Reading a nanobody interface with a YdhG-like protein

The target is a YdhG-like domain-containing protein from Actinomycetota.

Target sequence: MRMDKQAAALRDVLAKIDEMPDHERAMAERIHVIVTENIPEVVPKLMYGMPAYALNGKVVCFFQAASKFKTRYSTFGFEEQATLDDGAMWPTSFALTEMTAEVADRITSLVRKAVS

Starting nanobody, numbered sequentially along the chain: QVQLVESGGGLVQAGGSLRLSCAASGFTFSIRHMAWFRRAPGKEREFVAAISGLGVHMFYTDSVKGRFTISRDHAKNTVSLQMNSLRPEDTAVYYCATGEEDDDFDYWGQGTRVTVSA

A model of the two together, with the target as the first chain:
């Protein structure tokens, strides 16, 4: 029952990613791989219609694809339980316009830190 | 026991504004996403806006971006939806919602009606 719900949620995430415009889809696909490879127990799901990655029912991070009508960049964001604390101030979301190797490396580091 | 009570609905002309409010009780307000959904006549309930537990992130459906603003007041345990530049297609019953998991809404208010006339 729980595994069936998780499998359906994964299919919904993959379907949402697949229907994105090519540029946003490439970024979402790469993020999906990075997050799922670095957080083995993460549960992919749709949150408000966007790909999100949860542990124990709490979202760790999410990807919001750019809307051709509303924004000039996509967003990769972290929720409250992500352990990105760094003194009195740290970033909780990032604007993305391109998935370069350098961007992927930065996301990998952030994802690993978010669950450490 | 979780209780959500919406208020602030009414009749307004296109181009006008309304502010909806949702009073919450029976749970730790600061750790849960709060959301607004709406149901137009003959349509399914649809997501409008959500705000994270500490208010760091706000999420909006495309049709309301730039016009609606969600906010929360931790001292009063309320979540609000400021609706500007209202259009007839915004006519709906608006519901406040929350849940045990971030975007898995188990608890719903009774709704407040918003009617936007041409």

All structures and binding effects described here are predicted by computation, and none has been measured.

What does I31->K/H33->Y/F59->L do to the starting nanobody, our first working design? The variant is predicted to bind worse, and it has no reliable pose. In the working design, F59 in CDR2 lies against target M47, Y48, M50 and F62, while H33 in CDR1 hydrogen-bonds to target Y48 and E79. Leucine may cover the hydrophobic patch less fully, and tyrosine may not fit histidine's place, but the three effects cannot be separated.

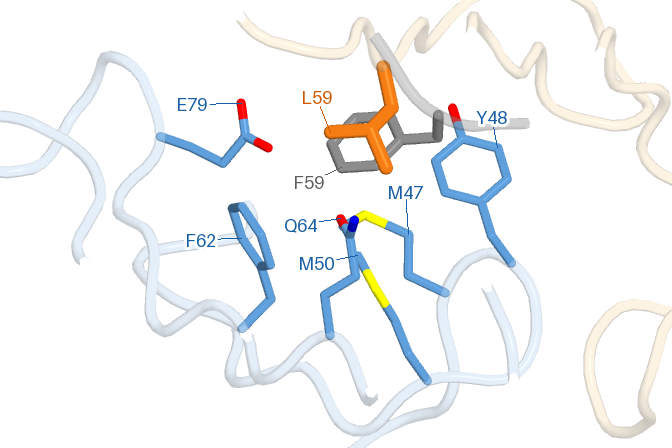
F59->L beside target M47, Y48, M50 and F62, with the old side chain gray, the new one orange and target residues blue. Here and below, any dashes link polar atoms that lie close in one sampled model; some don't hold up in repeat predictions, and the text doesn't count them.

How does D102->K/D103->E in CDR3 fare? It underperforms in silico, without settling on a binding mode. The binder's D102 and D103 originally form salt bridges with target K58 and K45, respectively. Putting lysine opposite lysine is a plausible cause, although the longer acid at 103 could also matter.

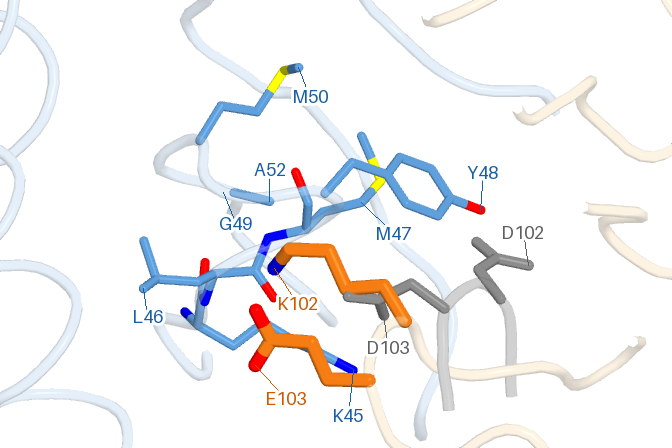
D102->K/D103->E laid onto the earlier pose, near target K45, M47 and Y48.

What happens with I31->W/F105->T? Predicted binding stays about the same, and the working design is kept. Binder I31 bonds to target K58 through its backbone, whereas W31 only brushes target K58 and E80. Threonine gives up the contact between binder F105 and target Y48. Neither original contact appears essential.

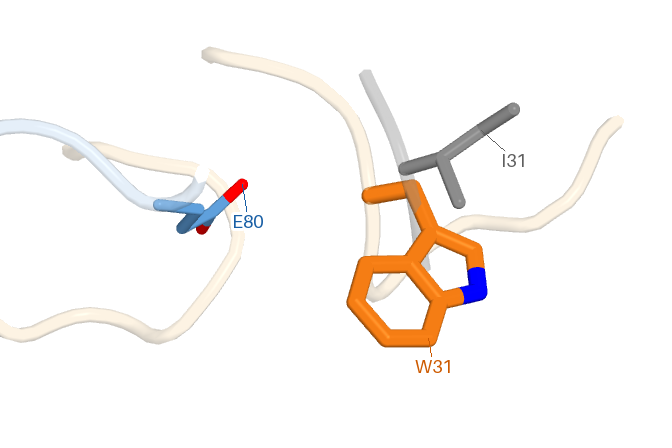
I31->W near target E80.

Does H57->Y/E101->N/D103->I help or hurt? The variant comes out behind in the prediction and cannot be placed with confidence. Binder H57 originally touches target F62 and T92 and hydrogen-bonds to E79 and the T92 backbone, while binder E101 rests on target G57. Tyrosine may be too long for histidine's site, and isoleucine at 103 cannot form a salt bridge with target K45. Any of these changes could contribute.

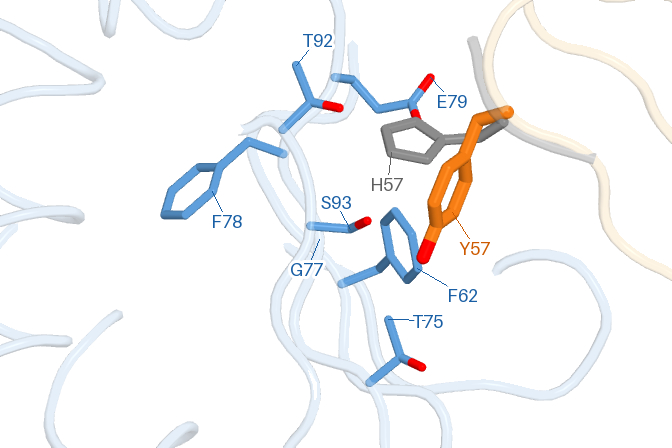
H57->Y overlaid on the earlier pose, among target F62, F78, E79 and T92.

What about introducing three aromatic residues through A50->W/V56->Y/D102->Y? This is a poorer predicted binder, with an uncertain pose. The binder's small A50 sits against target Y48, where tryptophan may lack room, and its V56 only grazes target T92. Tyrosine at 102 removes the charge that pairs with target K58. Crowding and lost charge pairing are both reasonable explanations.

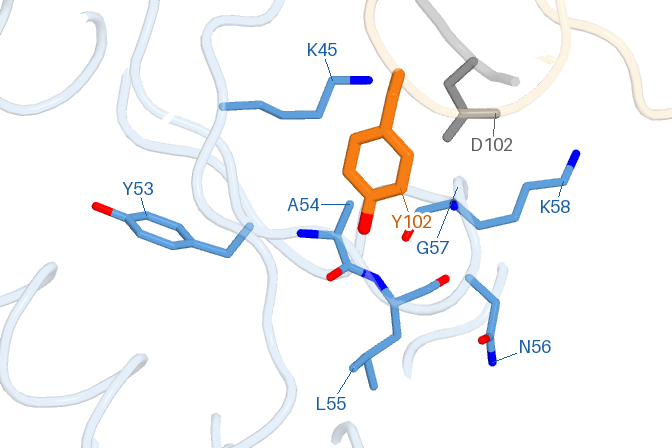
D102->Y laid onto the earlier pose, near target K45, G57 and K58.

How does F105->P behave alone? It comes out roughly level with the working design and is not adopted. Proline loses the contact with target Y48, and binder D102 trades its backbone bond to target G57 for contact with target V59. The aromatic ring at 105 seems to contribute little.

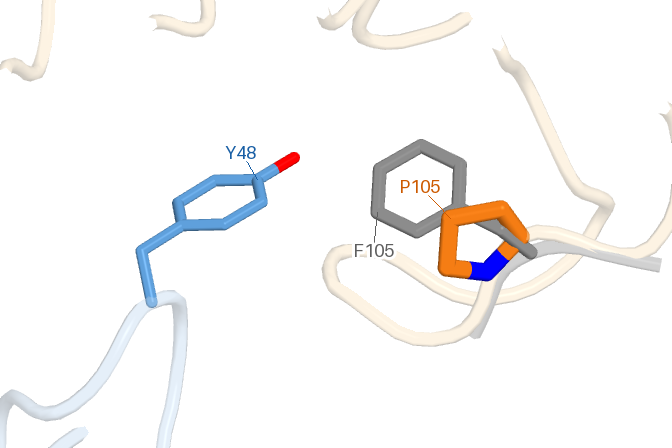
F105->P beside target Y48.

What follows from S52->K/F105->I? The modelled interaction gets weaker, and no dependable pose emerges. Binder S52 originally sits just within reach of target E79, so lysine might seem a natural partner, but a long side chain needs space as well as an opposite charge. The tolerance seen at 105 points toward K52 as the cause, without isolating it.

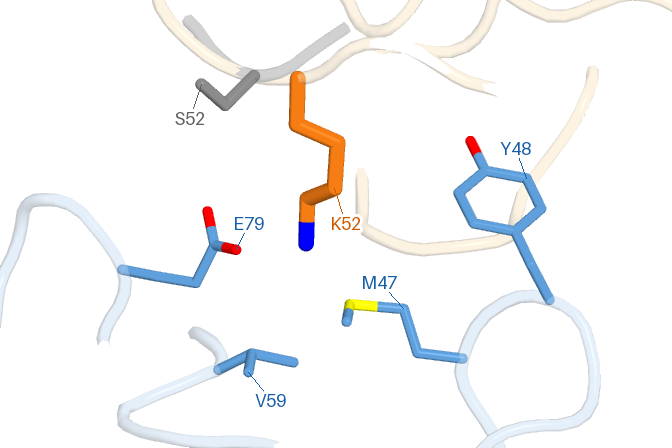
S52->K near target M47, Y48, V59 and E79.

What is the effect of D102->F by itself? The variant underperforms in silico and lacks a well-defined pose. Binder D102 lies against target K58, forms a salt bridge with it and hydrogen-bonds to the backbone of target V59. Phenylalanine offers neither a charge nor a comparable acceptor, which suggests that the aspartate is an important anchor.

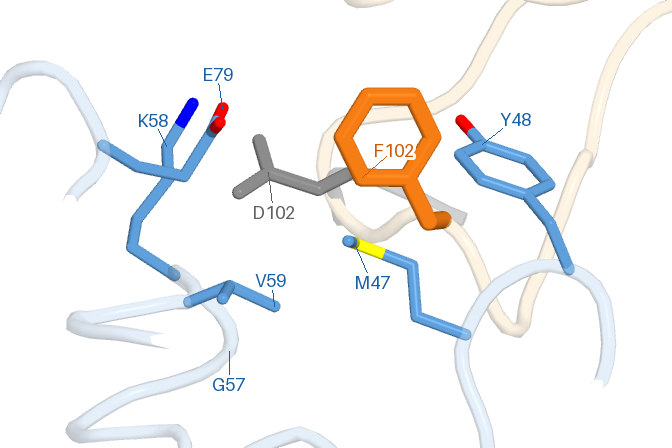
D102->F overlaid on the earlier pose, near target G57, K58, V59 and E79.

How does H33->M compare? It is predicted to bind worse, and its placement is uncertain. Binder H33 both touches target Y48 and hydrogen-bonds to Y48 and E79. Methionine can supply bulk but is a poor hydrogen-bonding partner, so this site probably needs the polar ring.

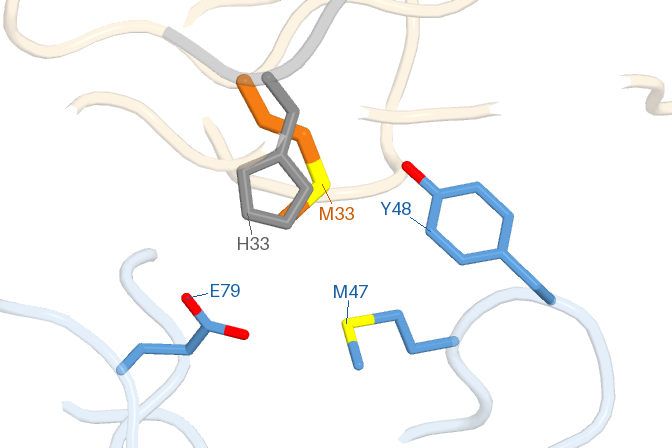
H33->M beside target M47, Y48 and E79.

What does R32->N/S52->H do? It outperforms in silico and becomes the working design. Where serine hardly reached the target, H52 presses against target M47, Y48 and E79 and hydrogen-bonds to the last two, taking over bonds that binder H33 loses. Binder R32 had no stable contact, and N32 only skims target K58 and E80. The contacts point to H52, though removing the arginine may help too.

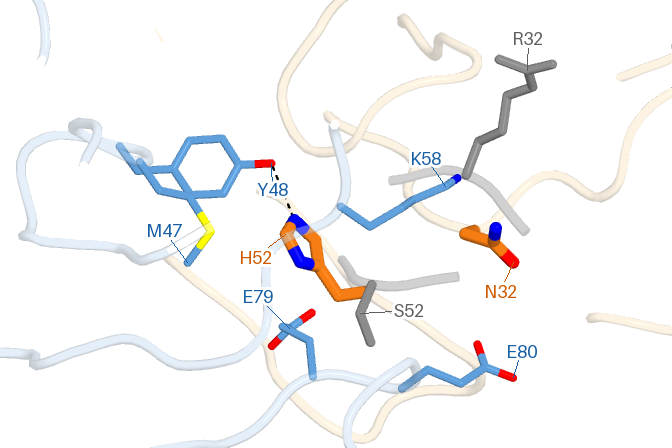
R32->N/S52->H with target M47, Y48, K58, E79 and E80.

Where does V56->Q land? Predicted binding is essentially unchanged, so valine stays. In the working design, V56 rests on target T92, whereas glutamine makes only glancing contact with T92 and E80. Binder D102 meanwhile gains a backbone hydrogen bond to target K45. Position 56 apparently accepts a polar side chain.

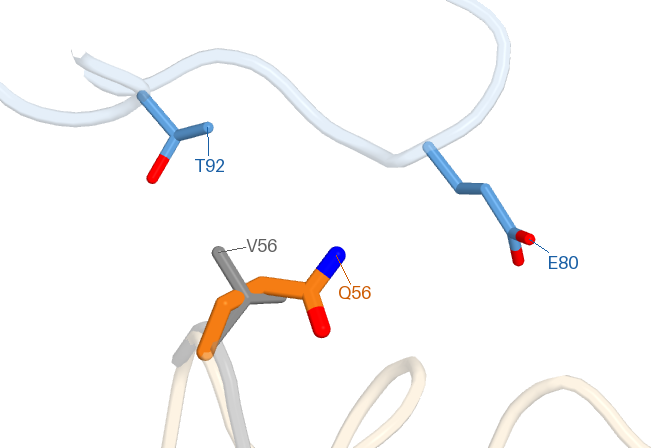
V56->Q near target E80 and T92.

What happens with I31->S? The variant comes out ahead in the prediction and is carried forward. Neither isoleucine nor serine holds a stable target contact in this background, and binder D102 even loses its backbone bond to target G57. The contacts do not explain the gain.

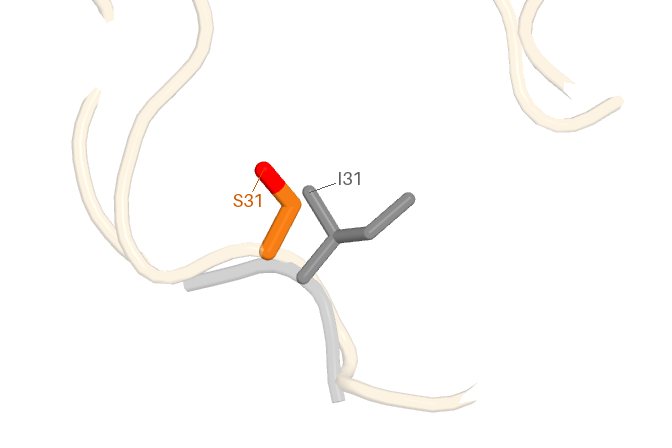
I31->S, with no target residue close enough to draw.

How does V56->G fare? The modelled interaction gets weaker. Glycine loses valine's contact with target T92, and neighbouring binder H57 loses its hydrogen bond to the T92 backbone, although binder D102 regains its bond to target G57. Since glutamine is tolerated here, the trouble may be that glycine makes CDR2 too flexible.

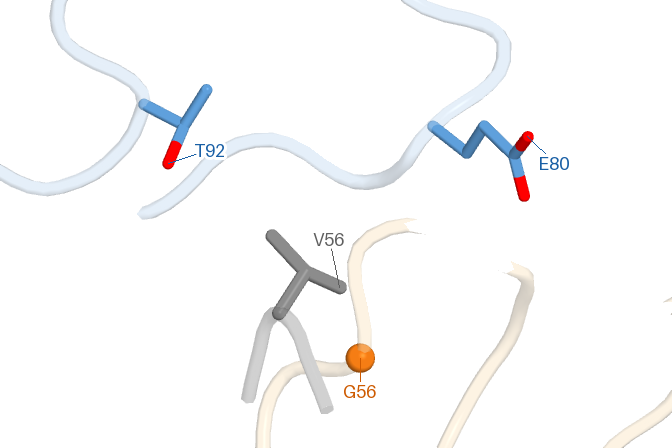
V56->G near target E80 and T92.

What is the result of F105->V? It performs about as well in silico as the working design, which is retained. Valine does not reach target Y48 as phenylalanine does, and binder D103 also loses contact with that tyrosine. Together with threonine and proline, this suggests that position 105 is peripheral.

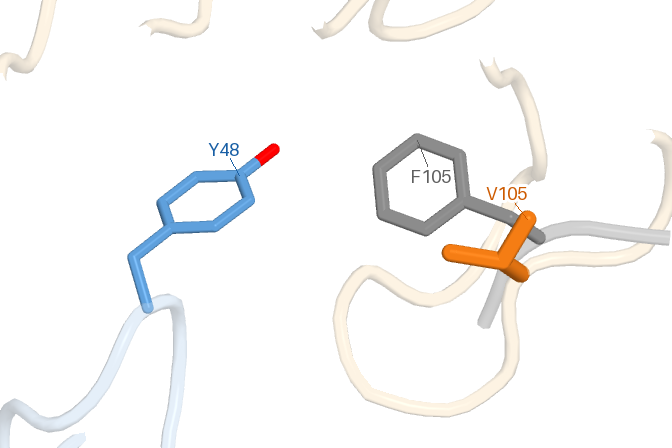
F105->V beside target Y48.

What about N32->H/L54->S/E101->D? The prediction is close to a tie, and the mutations are not kept. Binder S54 gains hydrogen bonds to target E80, D101 has less contact with target G57 than E101 had, and position 32 stays clear of the target. Framework residue D62 of the binder also forms a salt bridge with target K70. Exposed polar contacts compete with water, which may explain why they bring no net benefit.

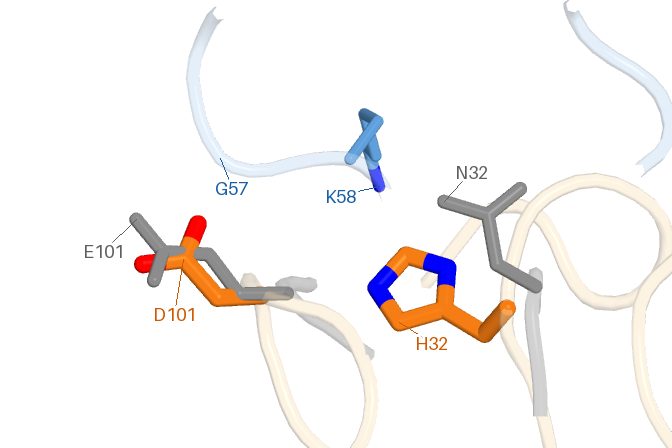
N32->H/E101->D with target G57 and K58.

How does G53->L/F59->I/F105->Y compare? It is a far poorer predicted binder, with no trustworthy pose. Binder G53 lies at the edge of target E80, where leucine could crowd the interface or distort the loop. Isoleucine at 59 removes the flat ring that covers target M47, Y48, M50 and F62. Both are likelier causes than the change at tolerant position 105, but neither is tested alone.

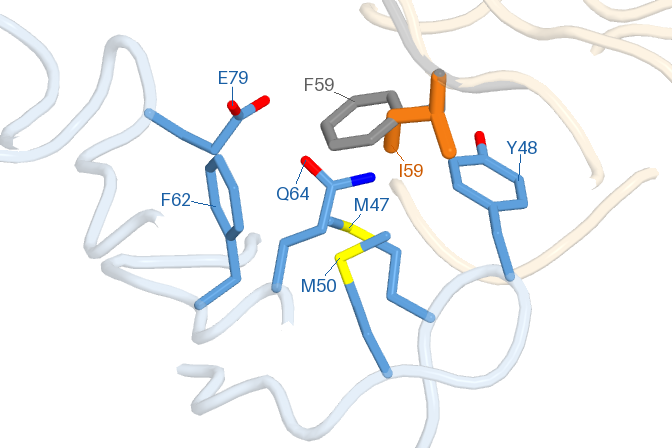
F59->I laid onto the earlier pose, among target M47, Y48, M50 and F62.

What follows from N32->Y/H52->S/H57->N? This variant is predicted to bind better and becomes the working design. Binder N57 keeps histidine's contact with target F62 but exchanges the contacts with T92 for hydrogen bonds to target E79 and the F78 backbone. The restored S52 bonds to target E80, and binder H33 returns to target Y48 as the ring at 52 disappears. Binder Y32 merely brushes target K58, to which the S31 backbone now bonds. The gain belongs to the combination, in which the histidine at 33 seems to substitute for the one at 52.

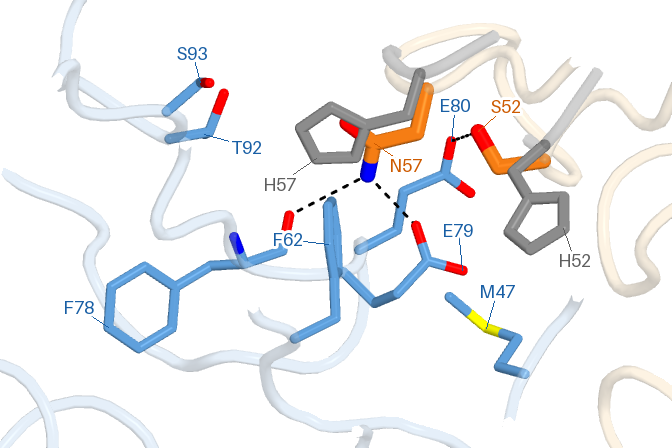
H52->S/H57->N with target F62, F78, E79, E80 and T92.

What does D103->G do? The modelled interaction gets stronger, and the mutation is kept. In the working design, D103 touches target M47 and Y48 and bonds to the Y48 backbone, but it no longer pairs with target K45. Glycine gives up most of this contact, while binder D102 gains a salt bridge to target K58 and binder D104 gains one to target K45. Glycine may let CDR3 bend so that the neighbouring acids meet the lysines.

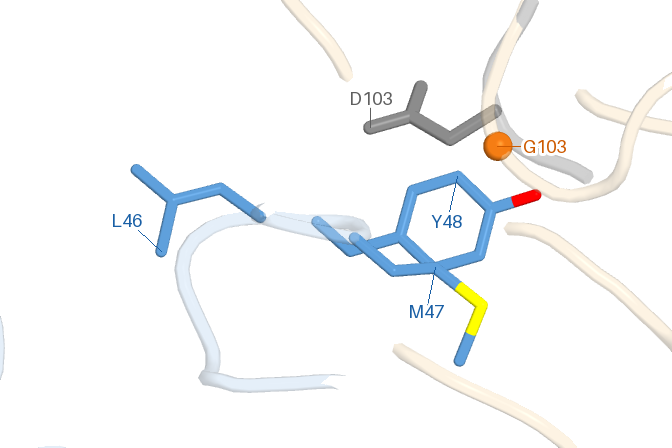
D103->G beside target L46, M47 and Y48.

What happens with S31->D? It falls far behind in the prediction and yields no reliable pose. Binder S31 bonds to target K58 through its backbone, so an acidic side chain need not point toward that lysine. Repulsion from target E80 or the binder's acidic CDR3 is possible, but the contacts do not establish a cause.

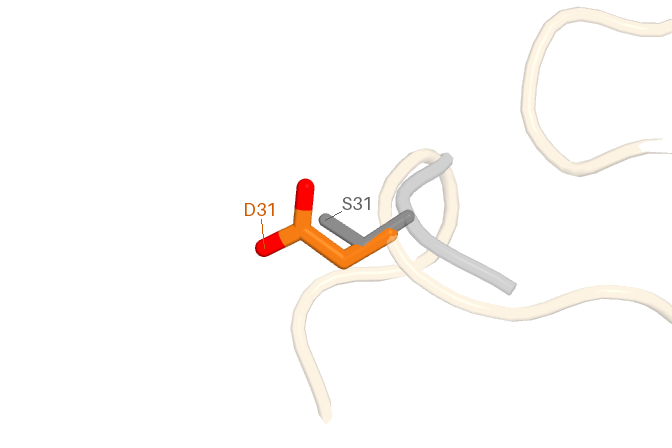
S31->D overlaid on the earlier pose, with no target residue close enough to draw.

The best design overall is therefore the one obtained with D103->G, and it is predicted to bind far better than the start. Its net changes are I31->S/R32->Y/H57->N/D103->G, with position 52 back at serine.

Final sequence: QVQLVESGGGLVQAGGSLRLSCAASGFTFSSYHMAWFRRAPGKEREFVAAISGLGVNMFYTDSVKGRFTISRDHAKNTVSLQMNSLRPEDTAVYYCATGEEDGDFDYWGQGTRVTVSA

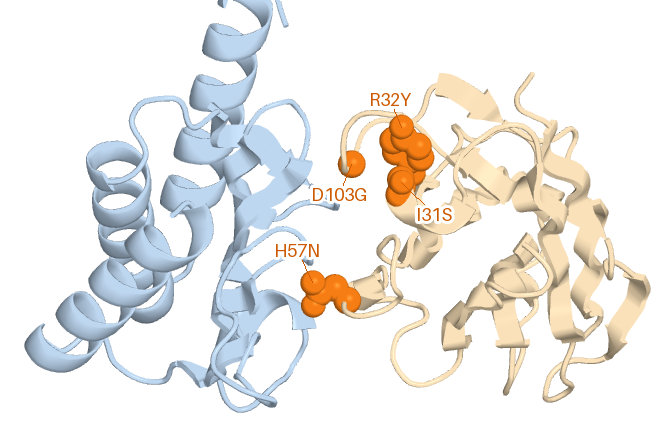
The whole final complex, with the target pale blue, the binder pale orange and the side chains that differ from the start shown as orange spheres.

Against this target, the predictions favor a hydrophobic centre with well-placed polar groups around it. Binder F59 covers target M47, Y48, M50 and F62, with binder F47 and the small A50 also meeting Y48. A histidine, at binder position 33 in the best design, bonds to target Y48 and E79. In CDR2, the favored combination has N57 bonding to target F78 and E79, while S52 and the backbone of positions 53 to 56 hold target E80. In CDR3, it has aspartates at 102 and 104 facing target K58 and K45, with glycine between them. Serine is the preferred residue among those tried at binder position 31, and position 105 allows considerable variety.

The predictions argue against aspartate at binder position 31, methionine at 33, glycine at 56 and giving up the acid at 102. They also disfavor bulky residues at 50 and 53, lysine at 52 and aliphatic replacements for F59, though that evidence comes only from combined mutations.